Nanobody variants against a protein adenylyltransferase

The target was a protein adenylyltransferase, possibly a single domain of it, with this sequence: MDALALLRQATPELKKRFGVAKIGLFGSYVRGEERPDSDVDVLVLFREEETFDNYMDCKFYLEDLFGRKVDLVMEGAIKKRLRPYIISEVVYA

Its binding site spanned helices, strand residues and adjoining loops. The starting binder was a 115-residue nanobody (VHH): QLQLVESGGGLVQAGGSMRLSCAASRNIINYQAGWHRQAPGKQRELVAKIRGTSTDYADSVKGRFTISRDNTKNTVYLQMNSLKVEDTAVYYCAALSPYDGSGYWGQGTQVTVSS

In silico complex, binder last:
């Protein structure tokens, strides 16, 4: 599975349907260290303040798209100590 | 890590009532929680959500459905009254952590409203 290619193909719909401003991959899929059962780590920024429905709908859509569990992280919810590491490796769609 | 298990679905006559339950595997008192539904051939839609004492509903269910929670049982409820055939769908429980922004879905429970 080429997760970045799938994400890039889906980005126009994600922006239109779920209010996504930016979205990208981080973690094992970016580092090429993913296992067949690895969760897909996705970083998202919504145009509006984080909303329950936008987040949950986006997560469901992405899990269907990738056929596996997605760890969907809002940029504003990144733990302070992890932020430099995630931001430095993220690859935006 | 967090598991959500829906129950209470089934077959009901139009005009009837049904109560759905969503049992969480751990304390979710500070989480946002909600119910979505997906009818055959349609996109999933928000039905109701709750955060603290604040609730919000889709226009199509206002006045008929009530979301609530029992924090002592880690359970979220959806009381559905005056059911219509149009309410037929799979109903999904959702919860969103305020601590790390992680969101969780249940597996869904079927609600079928017959005329």
């Amino acid at each position: 599975m080429d997760a970045l290619a799938l994400l890039r193909q889906a980005t126009p719909e994600l922006k239109k349907r779920f209010g996504v401003a930016k979205i990208g991959l981080f973690g094992s899929y970016v580092r090429g260290e993913e296992r067949p059962d690895s969760d897909v780590d996705v970083l998202v920024l919504f145009r509006e303040e984080e909303t329950f429905d936008n987040y949950m709908d986006c997560k469901f859509y992405l899990e269907d798209l990738f056929g596996r569990k997605v760890d969907l992280v809002m940029e504003g919810a990144i733990k302070k100590r992890l932020r430099p590491y995630i931001i430095s490796e993220v690859v935006y769609a | 890590q967090l598991q959500l298990v829906e129950s209470g679905g089934g077959l009901v006559q139009a005009g009837g009532s049904m109560r759905l339950s969503c049992a969480a595997s751990r304390n979710i008192i500070n989480y946002q929680a909600g119910w979505h539904r997906q009818a055959p051939g349609k996109q999933r839609e928000l039905v109701a959500k709750i955060r603290g004492t604040s609730t919000d509903y889709a226009d199509s269910v206002k006045g008929r459905f009530t979301i609530s929670r029992d924090n002592t049982k880690n359970t979220v409820y959806l009381q559905m009254n005056s059911l219509k055939v149009e309410d037929t769908a799979v109903y999904y429980c959702a919860a969103l952590s305020p601590y790390d922004g992680s969101g969780y879905w249940g597996q869904g429970t079927q609600v079928t409203v017959s005329s």

Residues were numbered sequentially along each chain, not by an antibody scheme. All structures were computed, and each outcome came from comparing predicted interfaces, with nothing measured.

The helical part of the target site presented F52, Y55, M56 and F60 among the charged D53, D57 and K59. Nearby lay strand residues D71 to M74, helical A77, and loop residues E50, T51 and K79. At the start, binder Q32, H36, L46, K49, A94 and L96 surrounded target F52, while binder R44 and W105 met target F60. Binder K49 formed a salt bridge with target D53, and the backbones of binder G101 and G103 hydrogen-bonded to target Y55. Every edit was made in the binder, on the best design so far, called the incumbent.

1. A33I/G103S rendered the binder far less potent in predicted binding, and the start remained the incumbent. A33 in CDR1 had only grazed target F52, while the backbone of G103 in CDR3 had hydrogen-bonded to target Y55 and K59. The mutant could not be placed reliably. A side chain at 103 may have crowded that close backbone approach, though the two edits were not separated.

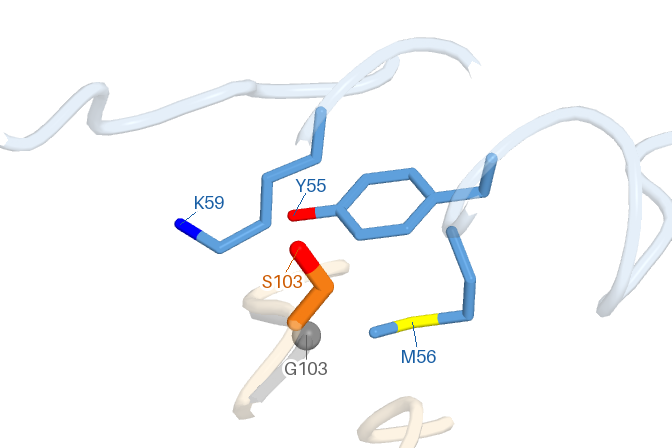
G103S overlaid on the earlier pose near target Y55, M56 and K59, with the old side chain gray, the new one orange and target residues blue. Each close-up shows one of several predicted models, with close polar atoms joined by dashes; the text counts only contacts that most of the models share.

2. Once G34S/L96T was made, the binder was predicted to grip far more loosely than the incumbent, and the pair was dropped. G34 in CDR1 had brushed target F52, and L96 in CDR3 had rested against target F52 and Y55. No dependable binding geometry emerged. Both edits put hydroxyls beside an aromatic patch, and threonine also shortened a hydrophobic side chain, so either could have been responsible.

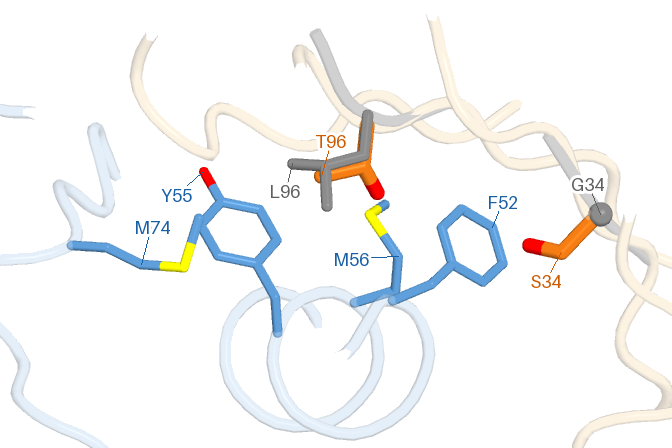
G34S/L96T overlaid on the earlier pose, with target F52, Y55, M56 and M74.

3. With P98Y/S102T in place, the modelled binder appeared to outbind the incumbent, and both CDR3 edits were carried forward. Neither proline nor tyrosine at 98 held a consistent target contact. Position 102 stayed in light contact with target Y55, exchanging a glancing touch on D71 for one on L72. Binder H36 lost its hydrogen bond to target D57. These contacts did not explain the gain.

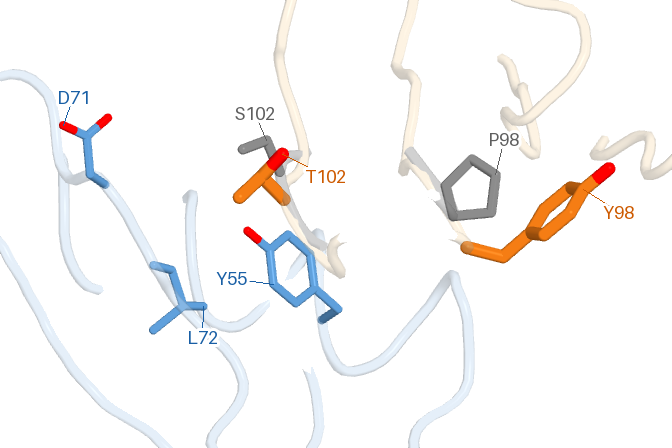
P98Y/S102T with target Y55, D71 and L72.

4. The predicted binding verdict on T102I was an improvement, and the mutant became the incumbent. Isoleucine, like threonine, only skimmed target Y55 and L72, and binder A94 lost its packing against target F52. A nonpolar side chain may have suited those hydrophobic neighbours, but no new contact confirmed it.

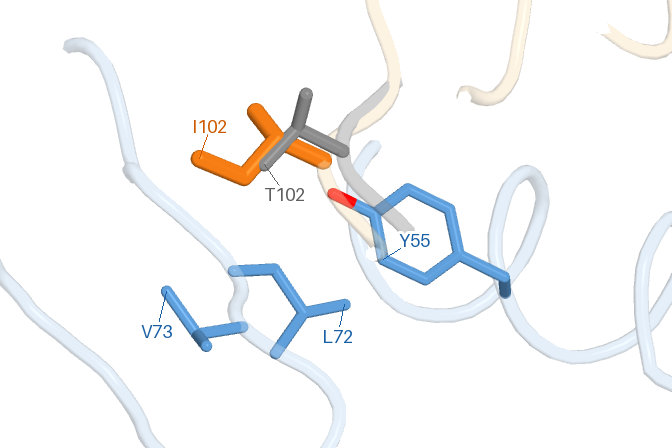
T102I beside target Y55, L72 and V73.

5. Looked at G34S/G103F, and the predicted call was sharply reduced binding, so neither edit was kept. G34 had sat at the edge of target F52, and the G103 backbone had bonded to target Y55. The mutant had no trustworthy placement. Each glycine plausibly occupied a space too tight for its replacement, although their shares of the loss were unknown.

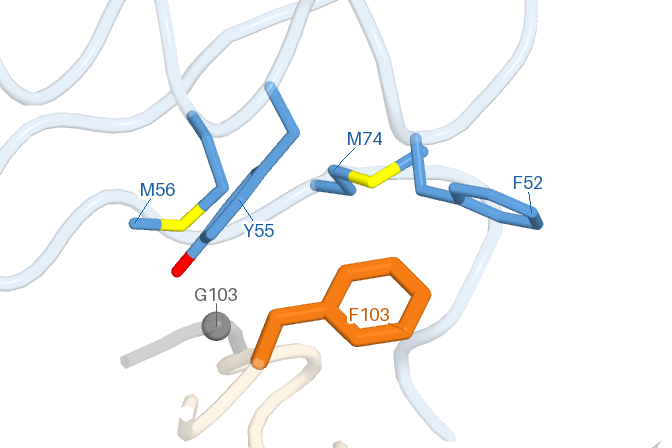
G103F with target F52, Y55, M56 and M74.

6. A33F made the binder less potent at binding in the prediction, and it was set aside. This CDR1 position touched target F52 only marginally as either alanine or phenylalanine, so the added ring bought no aromatic packing. The contacts left the loss itself unexplained.

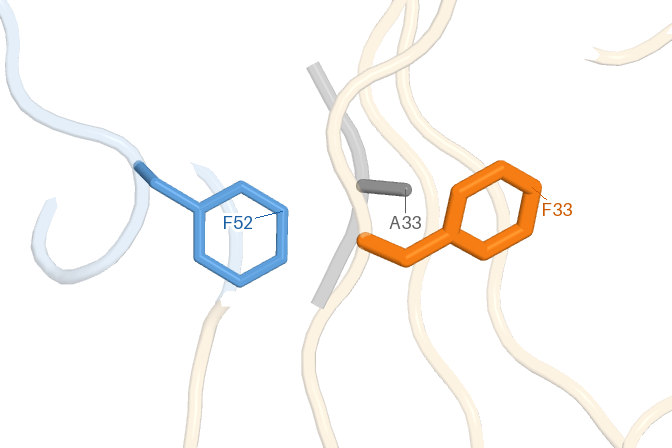
A33F near target F52.

7. Once G101Q was made, the binder was expected to hold the target more loosely than the incumbent, so glycine stayed. G101 in CDR3 had lightly touched target Y55, L72, V73, M74 and A77. Glutamine packed against target M74 and A77, and binder A94 regained target F52. The added packing did not pay, perhaps because glycine let the loop lie closer to the target strand.

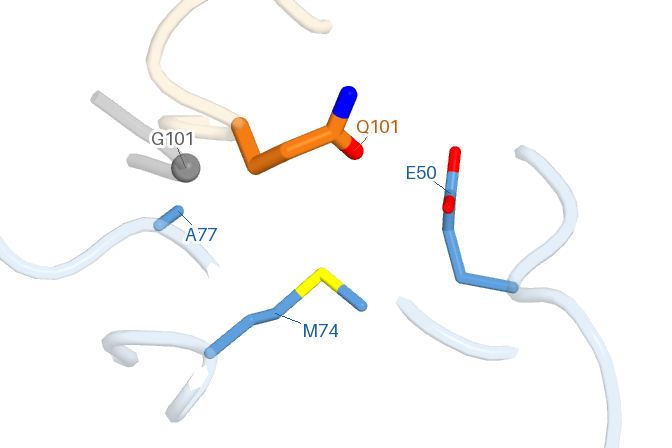
G101Q with target E50, M74 and A77.

8. With G103Q in place, the binder fell far short of the incumbent in predicted binding, and the edit was discarded. The glycine backbone had hydrogen-bonded to target Y55, whereas the mutant found no convincing position on the target. This single edit showed that changing 103 was enough for a large loss. As with serine and phenylalanine there, the likely cause was lack of room or a backbone shape that favored glycine.

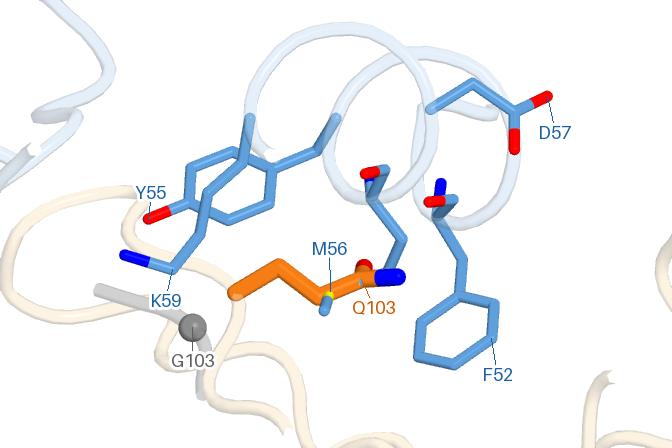
G103Q overlaid on the earlier pose, with target F52, Y55, M56, D57 and K59.

9. For D100W/G101I, the computed binding verdict was much worse, and the incumbent stood. D100 in CDR3 had grazed target A77 and K79, and G101 had lain lightly along the target strand. The mutant complex was too uncertain to read. A branched side chain at 101 could have displaced the loop, in line with G101Q, but the tryptophan might also have contributed.

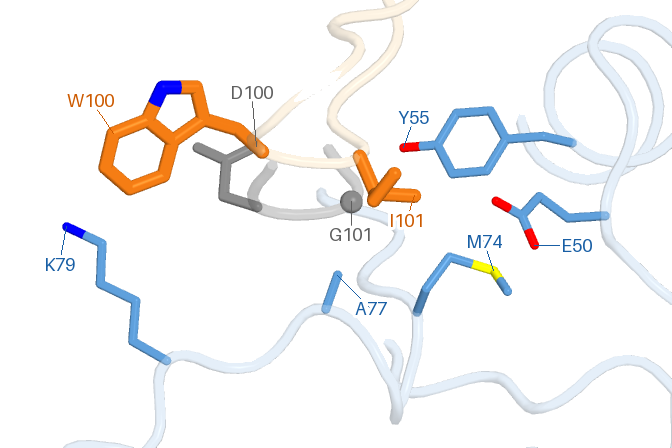
D100W/G101I with target E50, Y55, M74, A77 and K79.

10. Looked at Y104N, which was predicted to enhance binding and was kept. Both residues at this CDR3 position made only slight contact with target M56 and K59. The gains came elsewhere: binder Y98 hydrogen-bonded to the backbone of target F52 and packed against M74, and binder G101 formed a backbone-to-backbone hydrogen bond with target M74. The smaller residue seemed to act indirectly, letting CDR3 settle against the target.

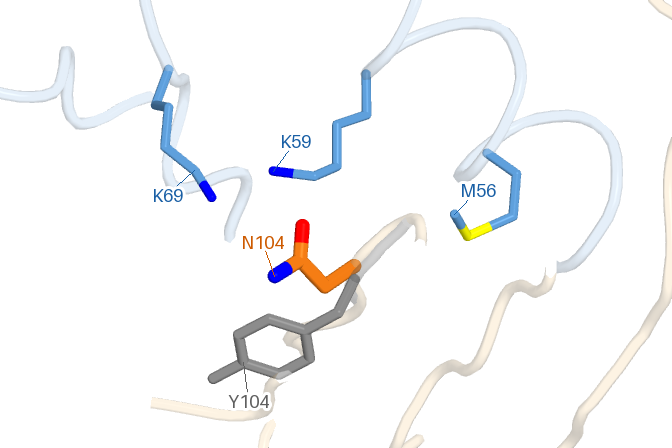
Y104N with target M56, K59 and K69.

11. G34W/A95Y left the binder far less potent in computed binding, and it was not pursued. G34 had been in faint contact with target F52, and A95 in CDR3 with target F52 and M56. No reliable complex was obtained. Two large rings probably overfilled the space around target F52 or disturbed the nanobody's own packing, with neither edit tested alone.

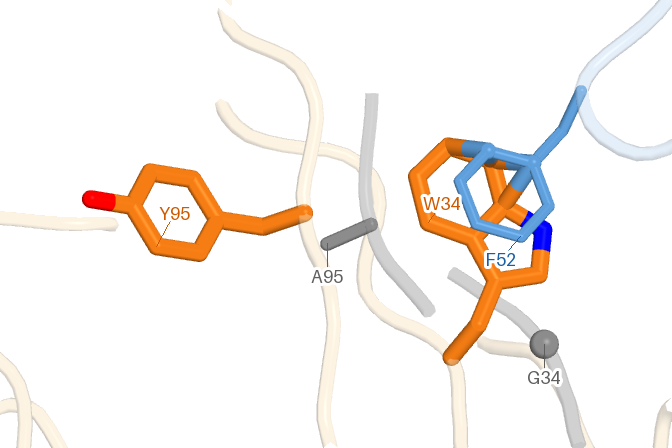
G34W/A95Y near target F52.

12. Once K49F was made, the predicted grip was far looser than the incumbent's, and lysine was retained. K49 in CDR2 had formed salt bridges with target E50 and D53 while leaning on F52. The mutant could not be positioned with confidence. Lysine apparently suited this spot by offering a hydrocarbon stem to the ring and a positive tip to the acids, and phenylalanine could not supply the charge.

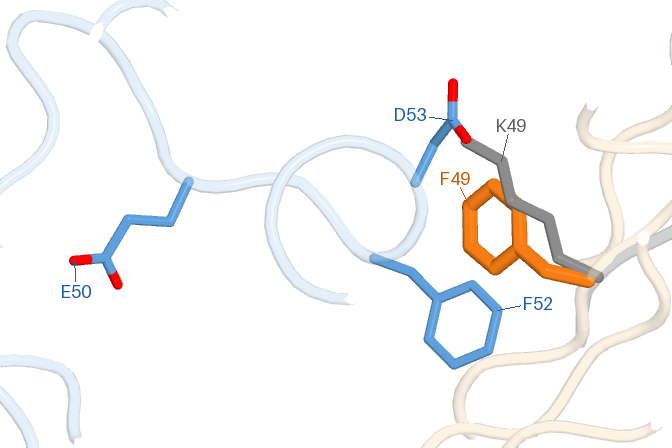
K49F with target E50, F52 and D53.

13. With G101L in place, the modelled binder underperformed the incumbent by a wide margin, and the edit was rejected. Leucine packed against target M74 and A77 in place of glycine's backbone bond to M74. Binder Y98 lost its hold on target F52 and M74, and binder I102 came away from target V73. As with glutamine, local packing seemed to come at the expense of the whole loop's fit.

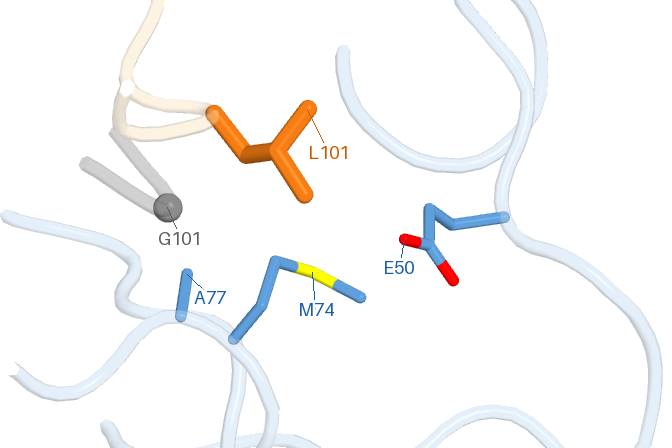
G101L with target E50, M74 and A77.

14. The verdict on Q32E was improved predicted binding, and it joined the incumbent. This CDR1 residue lay against target F52 before and after. Binder A94 recovered its packing with target F52, and binder Y98 shifted from target M74 to E50 and T51. Glutamate kept glutamine's shape and showed no salt bridge to the target, so the benefit may have come through its neighbours' rearrangement.

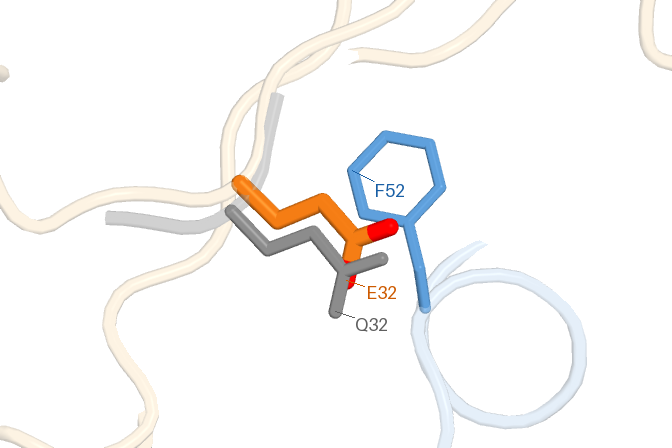
Q32E beside target F52.

15. Looked at D100Y/I102T, and the predicted call was enhanced binding, so both edits were carried forward. Position 100 gave up a salt bridge with target K79 for light tyrosine contact with A77 and K79. Threonine at 102 packed against target V73 as isoleucine had. The contacts offered no clear reason for the gain. Isoleucine's earlier advantage hinted that Y100 helped, but the background had changed and neither edit was isolated here.

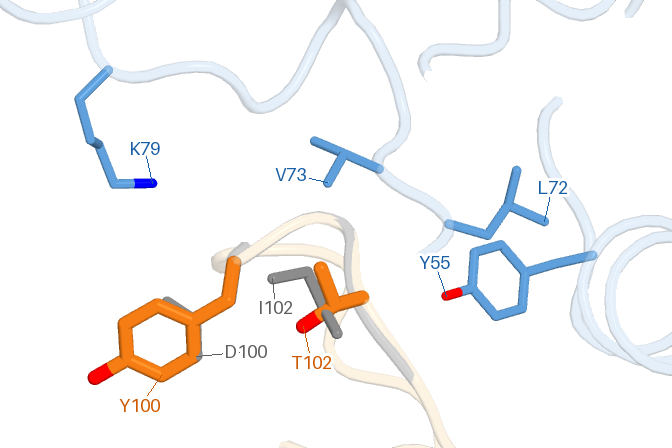
D100Y/I102T with target Y55, L72, V73 and K79.

16. Y99F rendered the binder neither clearly more nor less potent in predicted binding, and the incumbent stayed. Y99 in CDR3 had packed against target K79 and made a backbone hydrogen bond to it. Phenylalanine only brushed target A77 and K79, suggesting that those closer contacts had contributed little.

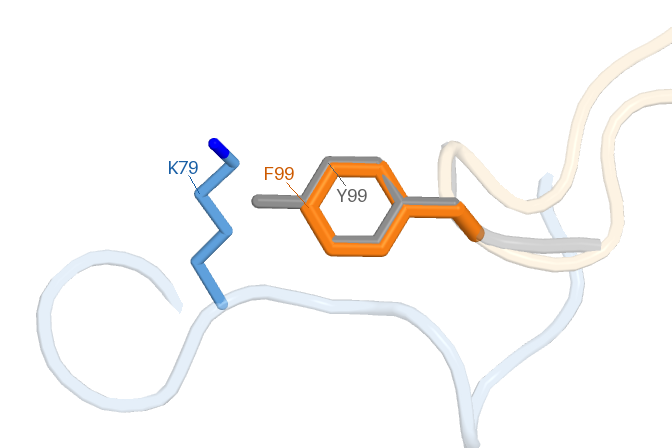
Y99F near target K79.

17. Once S97M was made, the binder was computed to grip far more loosely, and serine was kept. This CDR3 position went from grazing target M74 to grazing E50. Binder Y100 gained packing with target G76 and A77, but binder L96 lost target M74, and binder Y98 lost both target T51 and its bond to the F52 backbone. The small serine probably mattered by allowing its neighbours to seat properly.

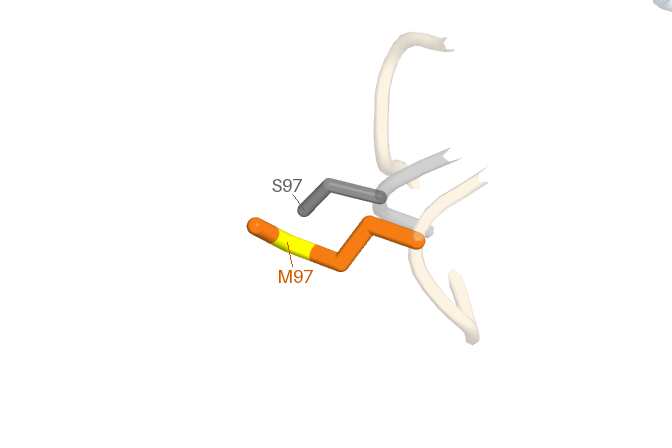
S97M, with no target residue close enough to be drawn.

18. With Y99E in place, the binder appeared to roughly match the incumbent in predicted binding, and the edit was not adopted. Glutamate lost tyrosine's packing and backbone bond with target K79 and only skimmed A77, forming no salt bridge to the lysine. Together with Y99F, this marked 99 as a tolerant position.

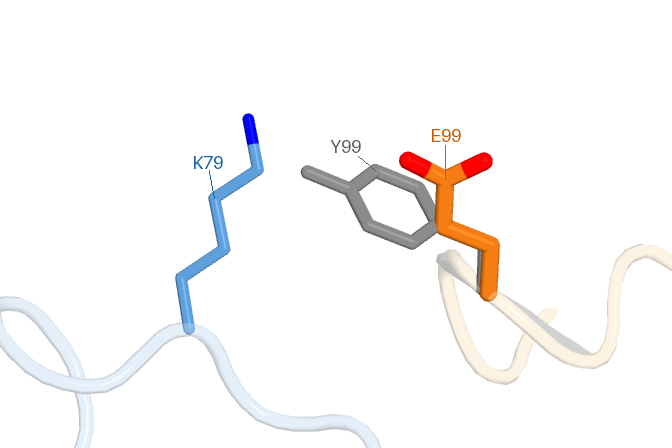
Y99E near target K79.

19. The predicted binding verdict on Y98I was far worse, and tyrosine remained. Y98 had lain against target E50 and T51 and hydrogen-bonded to the F52 backbone. Isoleucine made only glancing contact with target M74 and A77, and binder Y99 lost its hold on target K79. Since the Y99 contacts had seemed dispensable, the missing reach and hydrogen bond of Y98 were the likelier cause.

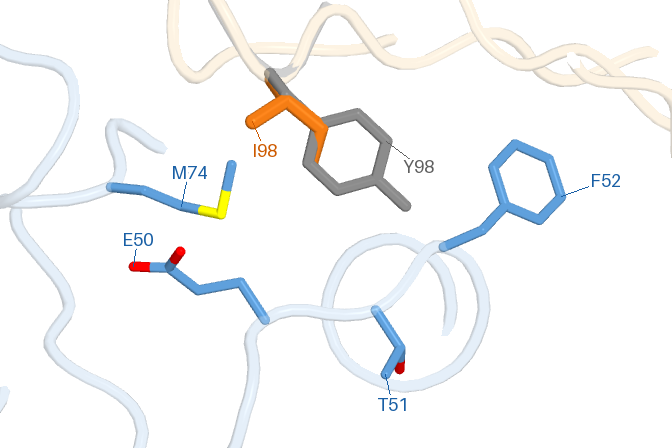
Y98I with target E50, T51, F52 and M74.

The best design overall was mutant 15, which differed from the start by Q32E/P98Y/D100Y/S102T/Y104N. It was predicted to bind far better than the start, with a confidently modelled interface. Its sequence was: QLQLVESGGGLVQAGGSMRLSCAASRNIINYEAGWHRQAPGKQRELVAKIRGTSTDYADSVKGRFTISRDNTKNTVYLQMNSLKVEDTAVYYCAALSYYYGTGNWGQGTQVTVSS

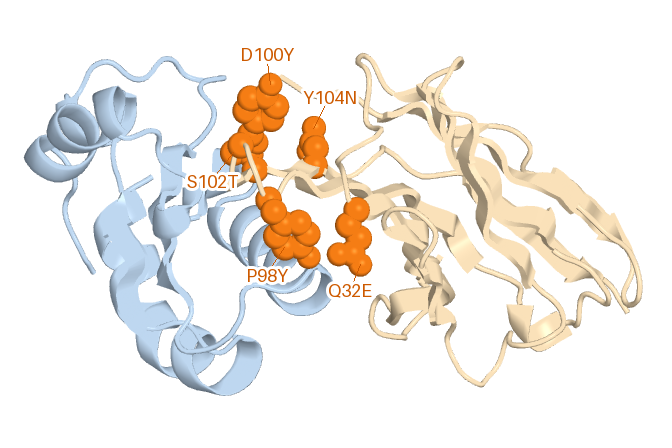
The whole final complex, with the target pale blue, the binder pale orange and side chains that differ from the start as orange spheres.

The predictions favored a binder that enclosed target F52, here with E32, H36, K49, A94 and L96, and covered the neighbouring helical surface, with framework W105 on target M56, K59 and F60 and R44 on F60. They favored lysine at binder 49, pairing with target D53, and tyrosine at 98, reaching target E50, T51 and the F52 backbone. Leucine at 96 linked target F52, Y55 and M74, although it was never changed alone, and binder H36, R44, A94 and W105 were never varied.

In CDR3, the predictions favored glycine at 101 and 103, whose backbones bonded to target M74 and Y55, along with serine over methionine at 97 and asparagine over tyrosine at 104. Binder 102 could meet target V73 as threonine or isoleucine, 100 accepted tyrosine, and 99 tolerated both aromatic and acidic residues. The changes to avoid were side chains at 101 or 103, even ones that added packing, hydrophobic replacement of K49 or Y98, and added bulk at 33 or 97. On the weaker evidence of paired edits, binder 34 and 95 were also best kept small.